# Side-chain requirements at the cysteine loop of a chytrid rhodanese domain

A cysteine opens the most distinctive feature of this binding site, a short loop that ends in an arginine. The target is a rhodanese domain-containing protein from Chytridiomycetes, and the site also takes in a neighbouring helix and the C-terminal tail. The ligand is a helical minibinder of 88 residues. Every structure and outcome described here is computed, and none has been tested experimentally.

Target sequence: MSSSSTGTPGAPKYIDAEVLASLVRDPTKTPGKDYVVVDVRGEDFGFGNIPGAVNIPSHEFLDRPRDFVEPLNSVPKVIFHCALSQVRGPKCANHYQQVSAVVRGQQEAAKEGEGAPQEILILRGGFQNWQNLYAKESDLVENYNAQFWKEEL

Starting binder sequence: SAREVARRAMRRALREARARGLSLRDAPSVFRRVFAEELRRAPDVDPDDVGARFLRRVKRALEREGFSPEEQRRLVAEMIDEIARVFQ

On the target, the loop runs from Cys82 to Arg88, the helix presents Gln128, Asn129, Asn132 and Leu133, and the tail ends at Leu153. Edits always refer to binder residues. Each mutant is made from, and compared with, the best design so far, called the working design.

## 1. Asp48Ile

Binder Asp48, in helix 3, hydrogen-bonds to the target backbone from Leu84 to Val87 and lies against Leu84, Gln86 and Val87. With Asp48Ile, predicted binding weakens sharply, and the edit is dropped.

The mutant has no reliable placement on the target. Loops of this kind often cradle an anion with their backbone amides, and isoleucine probably fails because it offers them no hydrogen-bond acceptor.

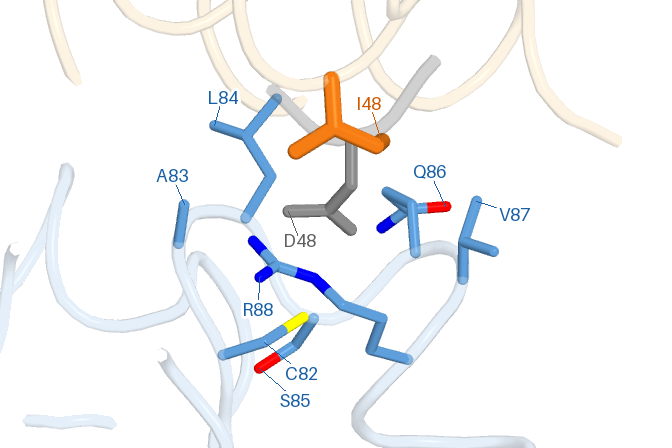
Asp48Ile beside the target loop from Cys82 to Arg88, with the old side chain in gray, the new one in orange and target residues in blue. Each close-up shows one of several predicted models, with close polar atoms joined by dashes; the text counts only contacts that most of the models share.

## 2. Arg57Lys and Ala77Asp

Binder Arg57, in helix 3, rests on target Leu153, while Ala77, in helix 4, only grazes target Asn132. As a result of Arg57Lys and Ala77Asp, predicted affinity decreases greatly, and neither is kept.

No dependable complex emerges. Lysine preserves the charge of arginine, so suspicion falls on the new carboxylate at the rim of the interface, but the pair does not separate the two effects.

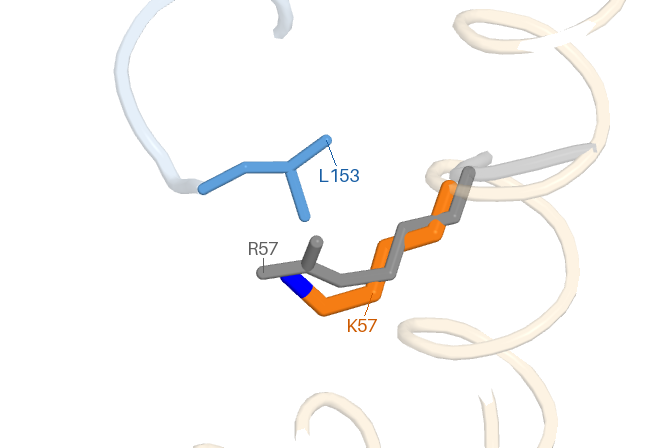
Arg57Lys beside target Leu153.

## 3. Arg60Met and Phe87Arg

Binder Arg60, in helix 3, also contacts target Leu153, and Phe87, in helix 4, covers target Gln86 and Val87. When Arg60Met and Phe87Arg are introduced, computed affinity falls steeply, so the working design stands.

The binding mode becomes uncertain. Replacing an aromatic ring with a charge beside the target's valine plausibly removes useful hydrophobic burial, although the methionine may share responsibility.

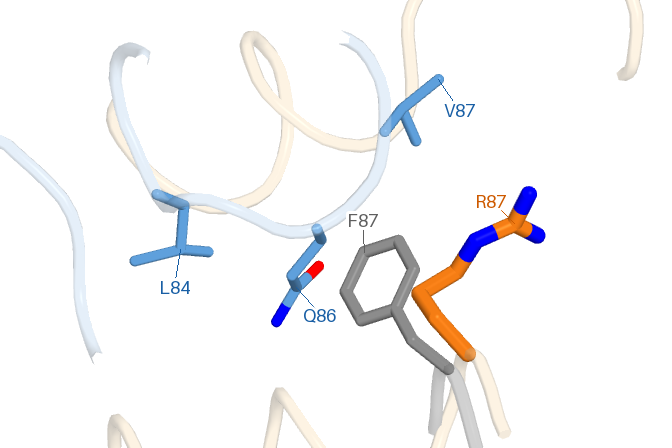
Phe87Arg beside target Leu84, Gln86 and Val87.

## 4. Asp48Pro and Ile80Tyr

Binder Asp48 engages the loop backbone, and Ile80, in helix 4, sits against target Gln128 and Asn129. If Asp48Pro and Ile80Tyr are made, predicted binding goes down a long way, and both are discarded.

Again the binder cannot be placed with confidence. Proline, like isoleucine, removes the carboxylate, which may be explanation enough; the tyrosine cannot be judged separately.

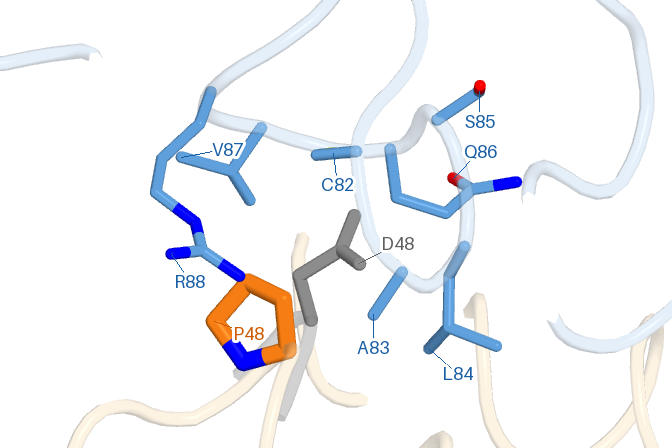
Asp48Pro beside the target loop from Cys82 to Arg88.

## 5. Ile80Leu and Ala84Ser

Binder Ile80 spans target Gln128 and Asn129, while Ala84, a turn further along helix 4, just reaches target Gln86. With Ile80Leu and Ala84Ser, modelled binding weakens, and the pair is set aside.

The leucine retains only Asn129, and the serine hydrogen-bonds to Gln86. Binder Asp48 and Leu55 both lose their packing against target Leu84. The new hydrogen bond apparently does not repay the looser fit.

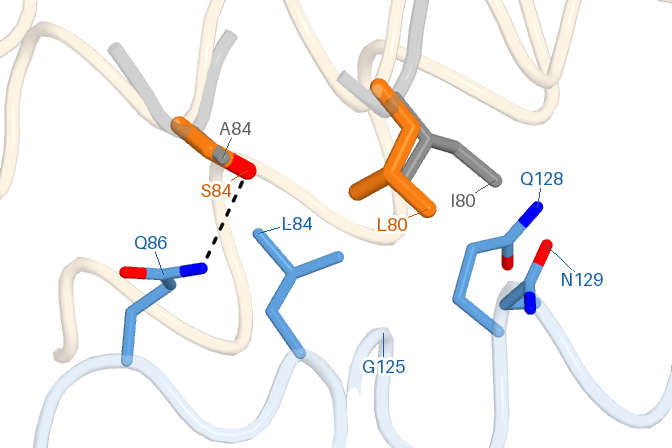
Ile80Leu and Ala84Ser among target Leu84, Gln86, Gly125, Gln128 and Asn129.

## 6. Val76Tyr

Binder Val76, in helix 4, lies against target Asn132. As a result of Val76Tyr, predicted affinity decreases, and valine stays.

The tyrosine keeps that contact and hydrogen-bonds to target Gln128, as does the backbone of binder Ala52. However, binder Asp48 loses its bond to target Ser85, Leu55 leaves target Leu84, and the Arg73 backbone releases target Asn132. The large ring probably shifts the binder from its seat.

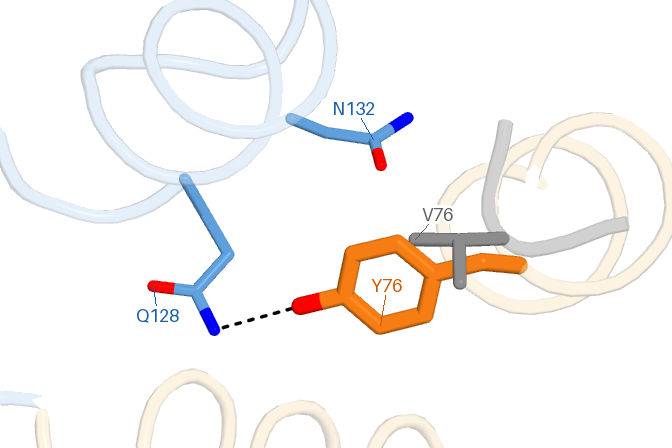
Val76Tyr beside target Gln128 and Asn132.

## 7. Asp48Glu and Arg57Glu

Binder Asp48 bonds to the loop backbone, and Arg57 leans on target Leu153. When the binder is modified by Asp48Glu and Arg57Glu, its predicted affinity holds roughly steady, and the working design is unchanged.

Glu48 preserves the backbone bonds, extends them to target Arg88 and forms a salt bridge with it, while binder Asp46 loses its own bridge to that arginine. Glu57 still touches Leu153. The loop seems to accept either acid, and a positive charge at position 57 appears dispensable.

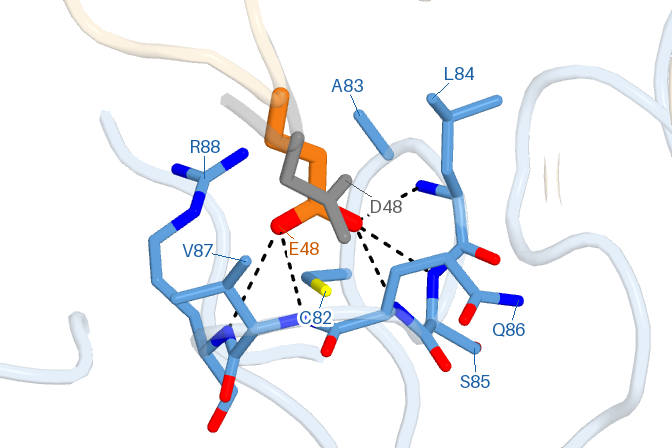
Asp48Glu beside the target loop from Cys82 to Arg88.

## 8. Ile80Tyr and Ala84Leu

Binder Ile80 contacts target Gln128 and Asn129, and Ala84 skims target Gln86. If Ile80Tyr and Ala84Leu are made together, computed binding goes down, and neither is adopted.

The tyrosine moves to target Leu84 and bonds to the backbone of Gly125, while the new leucine meets Gln86. Binder Leu55 loses target Gln128, and the Arg73 backbone loses target Asn132. The added bulk may trade away the fit along the target helix for contacts nearer the loop.

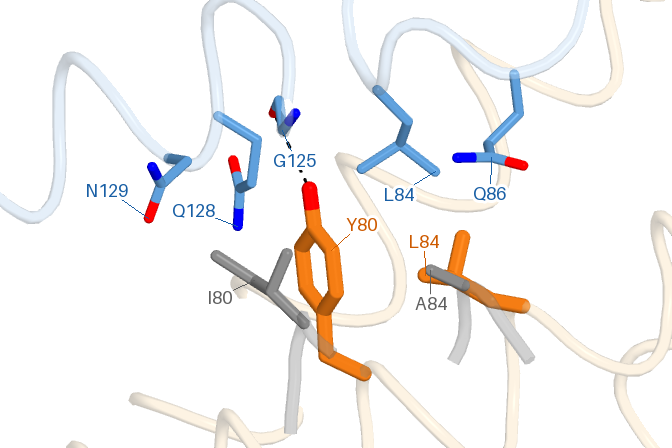
Ile80Tyr and Ala84Leu among target Leu84, Gln86, Gly125, Gln128 and Asn129.

## 9. Arg57Phe and Arg73Lys

Binder Arg57 touches target Leu153, and Arg73, in helix 4, hydrogen-bonds through its backbone to target Asn132. With Arg57Phe and Arg73Lys, predicted binding improves greatly, and this mutant becomes the working design.

Phe57 lies across target Glu151, Glu152 and Leu153. Lys73 keeps the backbone bond and adds packing against target Leu133. Binder Arg3 gains a salt bridge to Glu151, while Arg53 gives up Glu152. The ring plausibly offers the tail a broad, firm surface, but the gain belongs to the pair.

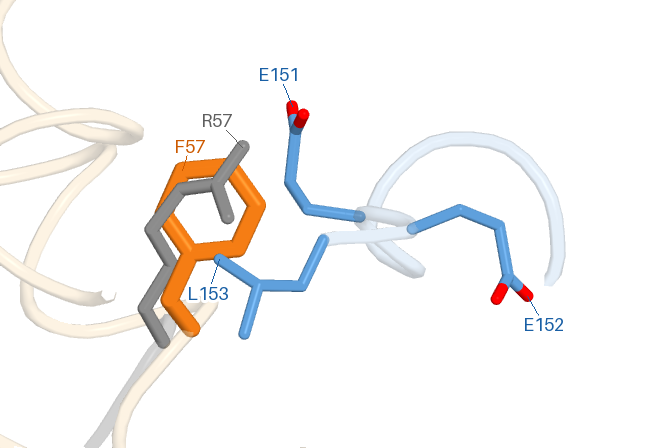
Arg57Phe beside target Glu151, Glu152 and Leu153.

## 10. Arg11Glu and Val76Phe

Binder Arg11, in helix 1, now contacts target Leu153, and Val76 adjoins target Asn132. As a result of Arg11Glu and Val76Phe, expected affinity decreases sharply, and both are rejected.

No trustworthy arrangement is found. The ring may crowd the target helix, as tyrosine seemed to, and the glutamate may repel the acidic tail; either or both could be responsible.

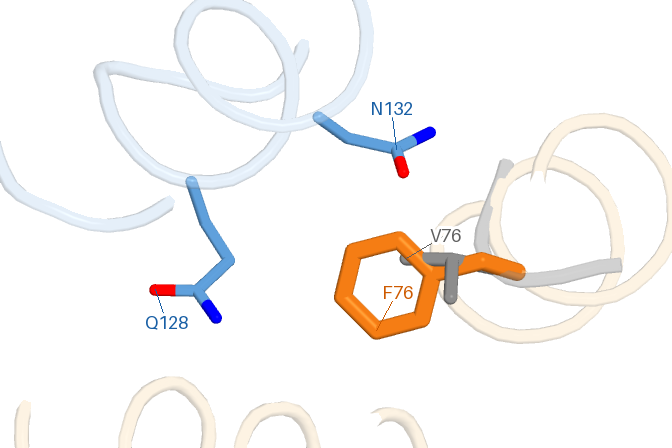
Val76Phe beside target Gln128 and Asn132.

## 11. Asp48Glu

In the working design, binder Asp48 bonds to the backbone of target Ala83, Leu84, Gln86 and Val87 and pairs with Arg88. When Asp48Glu is the sole edit, predicted affinity holds about level, and aspartate is retained.

The longer side chain reaches target Cys82, keeps the salt bridge and bonds to a slightly different set of backbone positions. The carboxylate seems to matter more than the length of its linker.

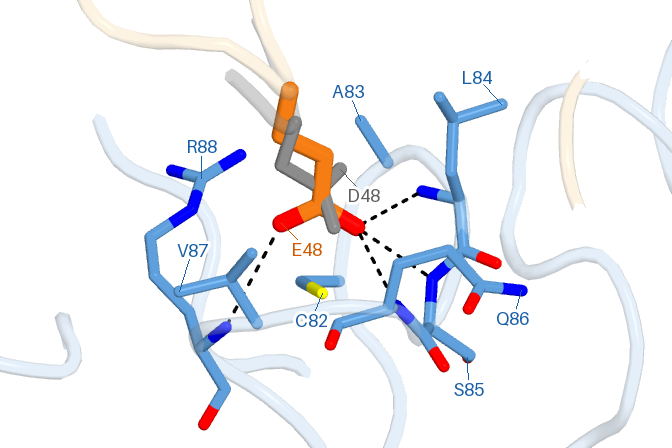
Asp48Glu beside the target loop from Cys82 to Arg88.

## 12. Ile80Asp and Phe87Met

Binder Ile80 rests against target Gln128 and Asn129, and Phe87 against target Gln86 and Val87. If Ile80Asp and Phe87Met are made, modelled binding goes down markedly, and the working design remains.

The position of the binder is unresolved. Burying an aspartate is likely to be costly, and methionine lacks the flat face of phenylalanine, but their contributions cannot be separated.

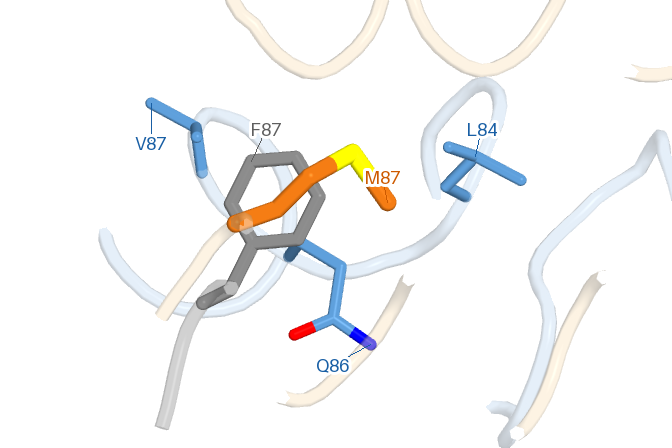
Phe87Met, laid onto the earlier design's pose, beside target Leu84, Gln86 and Val87.

## 13. Arg60Ala

Binder Arg60 now lies against target Glu151. With Arg60Ala, predicted binding improves, and the edit joins the working design.

Alanine still touches Glu151. Binder Arg56 gains hydrogen bonds to the backbone of target Phe148 and Trp149, and Asp49 gains a salt bridge to target Arg88, although Arg7, Met10 and Arg11 lose their packing on target Leu153. The small side chain may give the tail room to settle against helix 3.

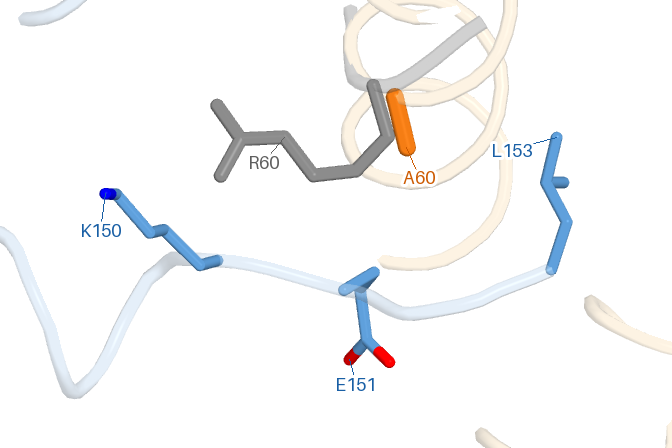
Arg60Ala beside target Lys150, Glu151 and Leu153.

## 14. Arg11Lys and Asp48Glu

Binder Arg11 now only brushes target Leu153, while Asp48 bonds to the backbone of target Leu84, Gln86 and Val87. As a result of Arg11Lys and Asp48Glu, computed affinity essentially holds, and neither is carried forward.

Lys11 remains marginal. Glu48 adds backbone bonds and a salt bridge to target Arg88, but binder Asp46 loses its bridge and Leu55 loses target Leu84. The gains and losses appear to cancel.

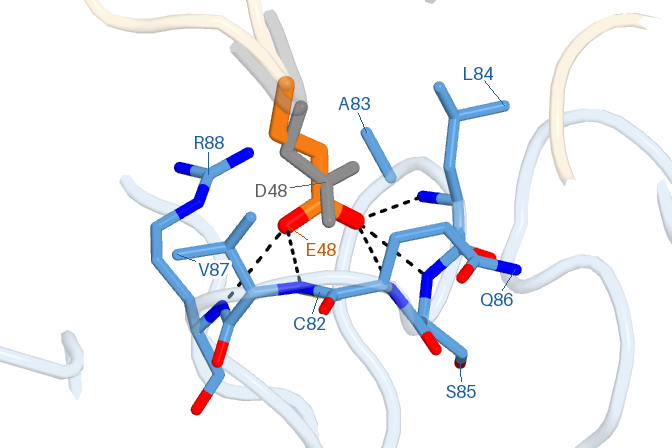
Asp48Glu beside the target loop from Cys82 to Arg88.

## 15. Lys59Arg

Binder Lys59, in helix 3, has no persistent contact with the target. When the binder is modified by Lys59Arg, its predicted affinity holds nearly steady, and lysine stays.

The arginine hydrogen-bonds to target Asn132, while binder Asp48 loses its packing against target Leu84. A bond at the edge of the interface probably earns little more than the hydration it replaces.

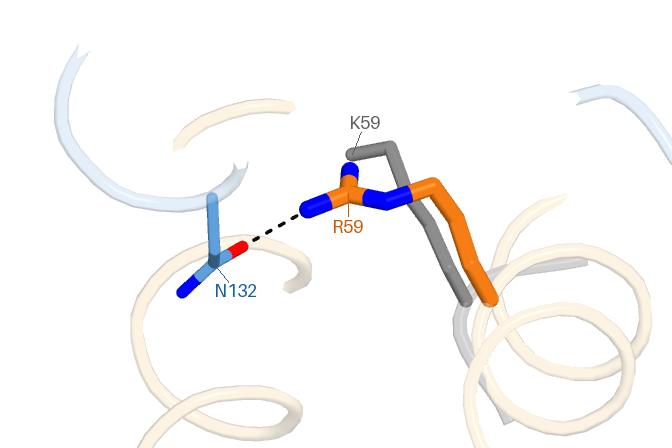
Lys59Arg beside target Asn132.

## What the target wants from a binder

The best design is mutant 13, which carries Arg57Phe, Arg60Ala and Arg73Lys and is predicted to bind far better than the start, with a confidently modelled interface.

Final binder sequence: SAREVARRAMRRALREARARGLSLRDAPSVFRRVFAEELRRAPDVDPDDVGARFLRFVKAALEREGFSPEEQKRLVAEMIDEIARVFQ

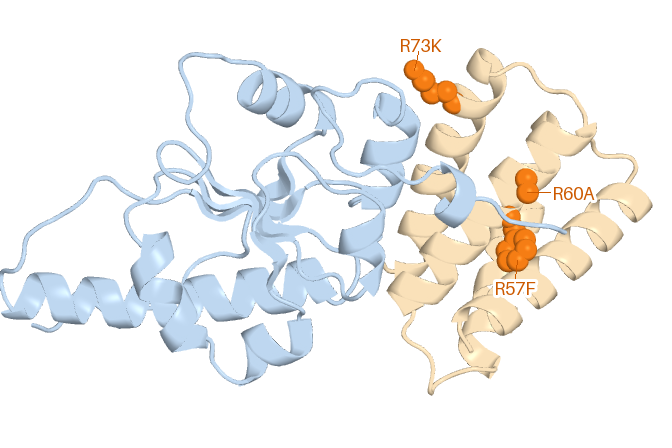
The whole final complex, with the target in pale blue, the binder in pale orange and side chains that differ from the start as orange spheres.

At the target's cysteine loop, the predictions favor a carboxylate at binder position 48, either aspartate or glutamate. Binder Asp46 and Asp49 pair with target Arg88, while Pro47, Leu55 and Phe87 cover target Leu84 and Val87. Both mutants replacing Phe87 fare badly, though each has a second edit.

Along the target helix, the predictions favor compact branched side chains, binder Val76 and Ile80, with Lys73 reaching target Leu133. Every replacement for Ile80 accompanies a predicted loss, although none is tested alone.

At the target's tail, they favor an aromatic face at binder position 57, a benefit seen only together with Lys73, and a small residue at position 60. Binder Arg3, Arg53 and Arg56 supply positive charge around target Glu151.

The predictions argue against a nonpolar residue at binder position 48 or an aromatic ring at 76 and, less firmly, against new acids at 11, 77 or 80. Extra hydrogen bonds bring no predicted benefit where they come at the cost of existing packing against target Leu84.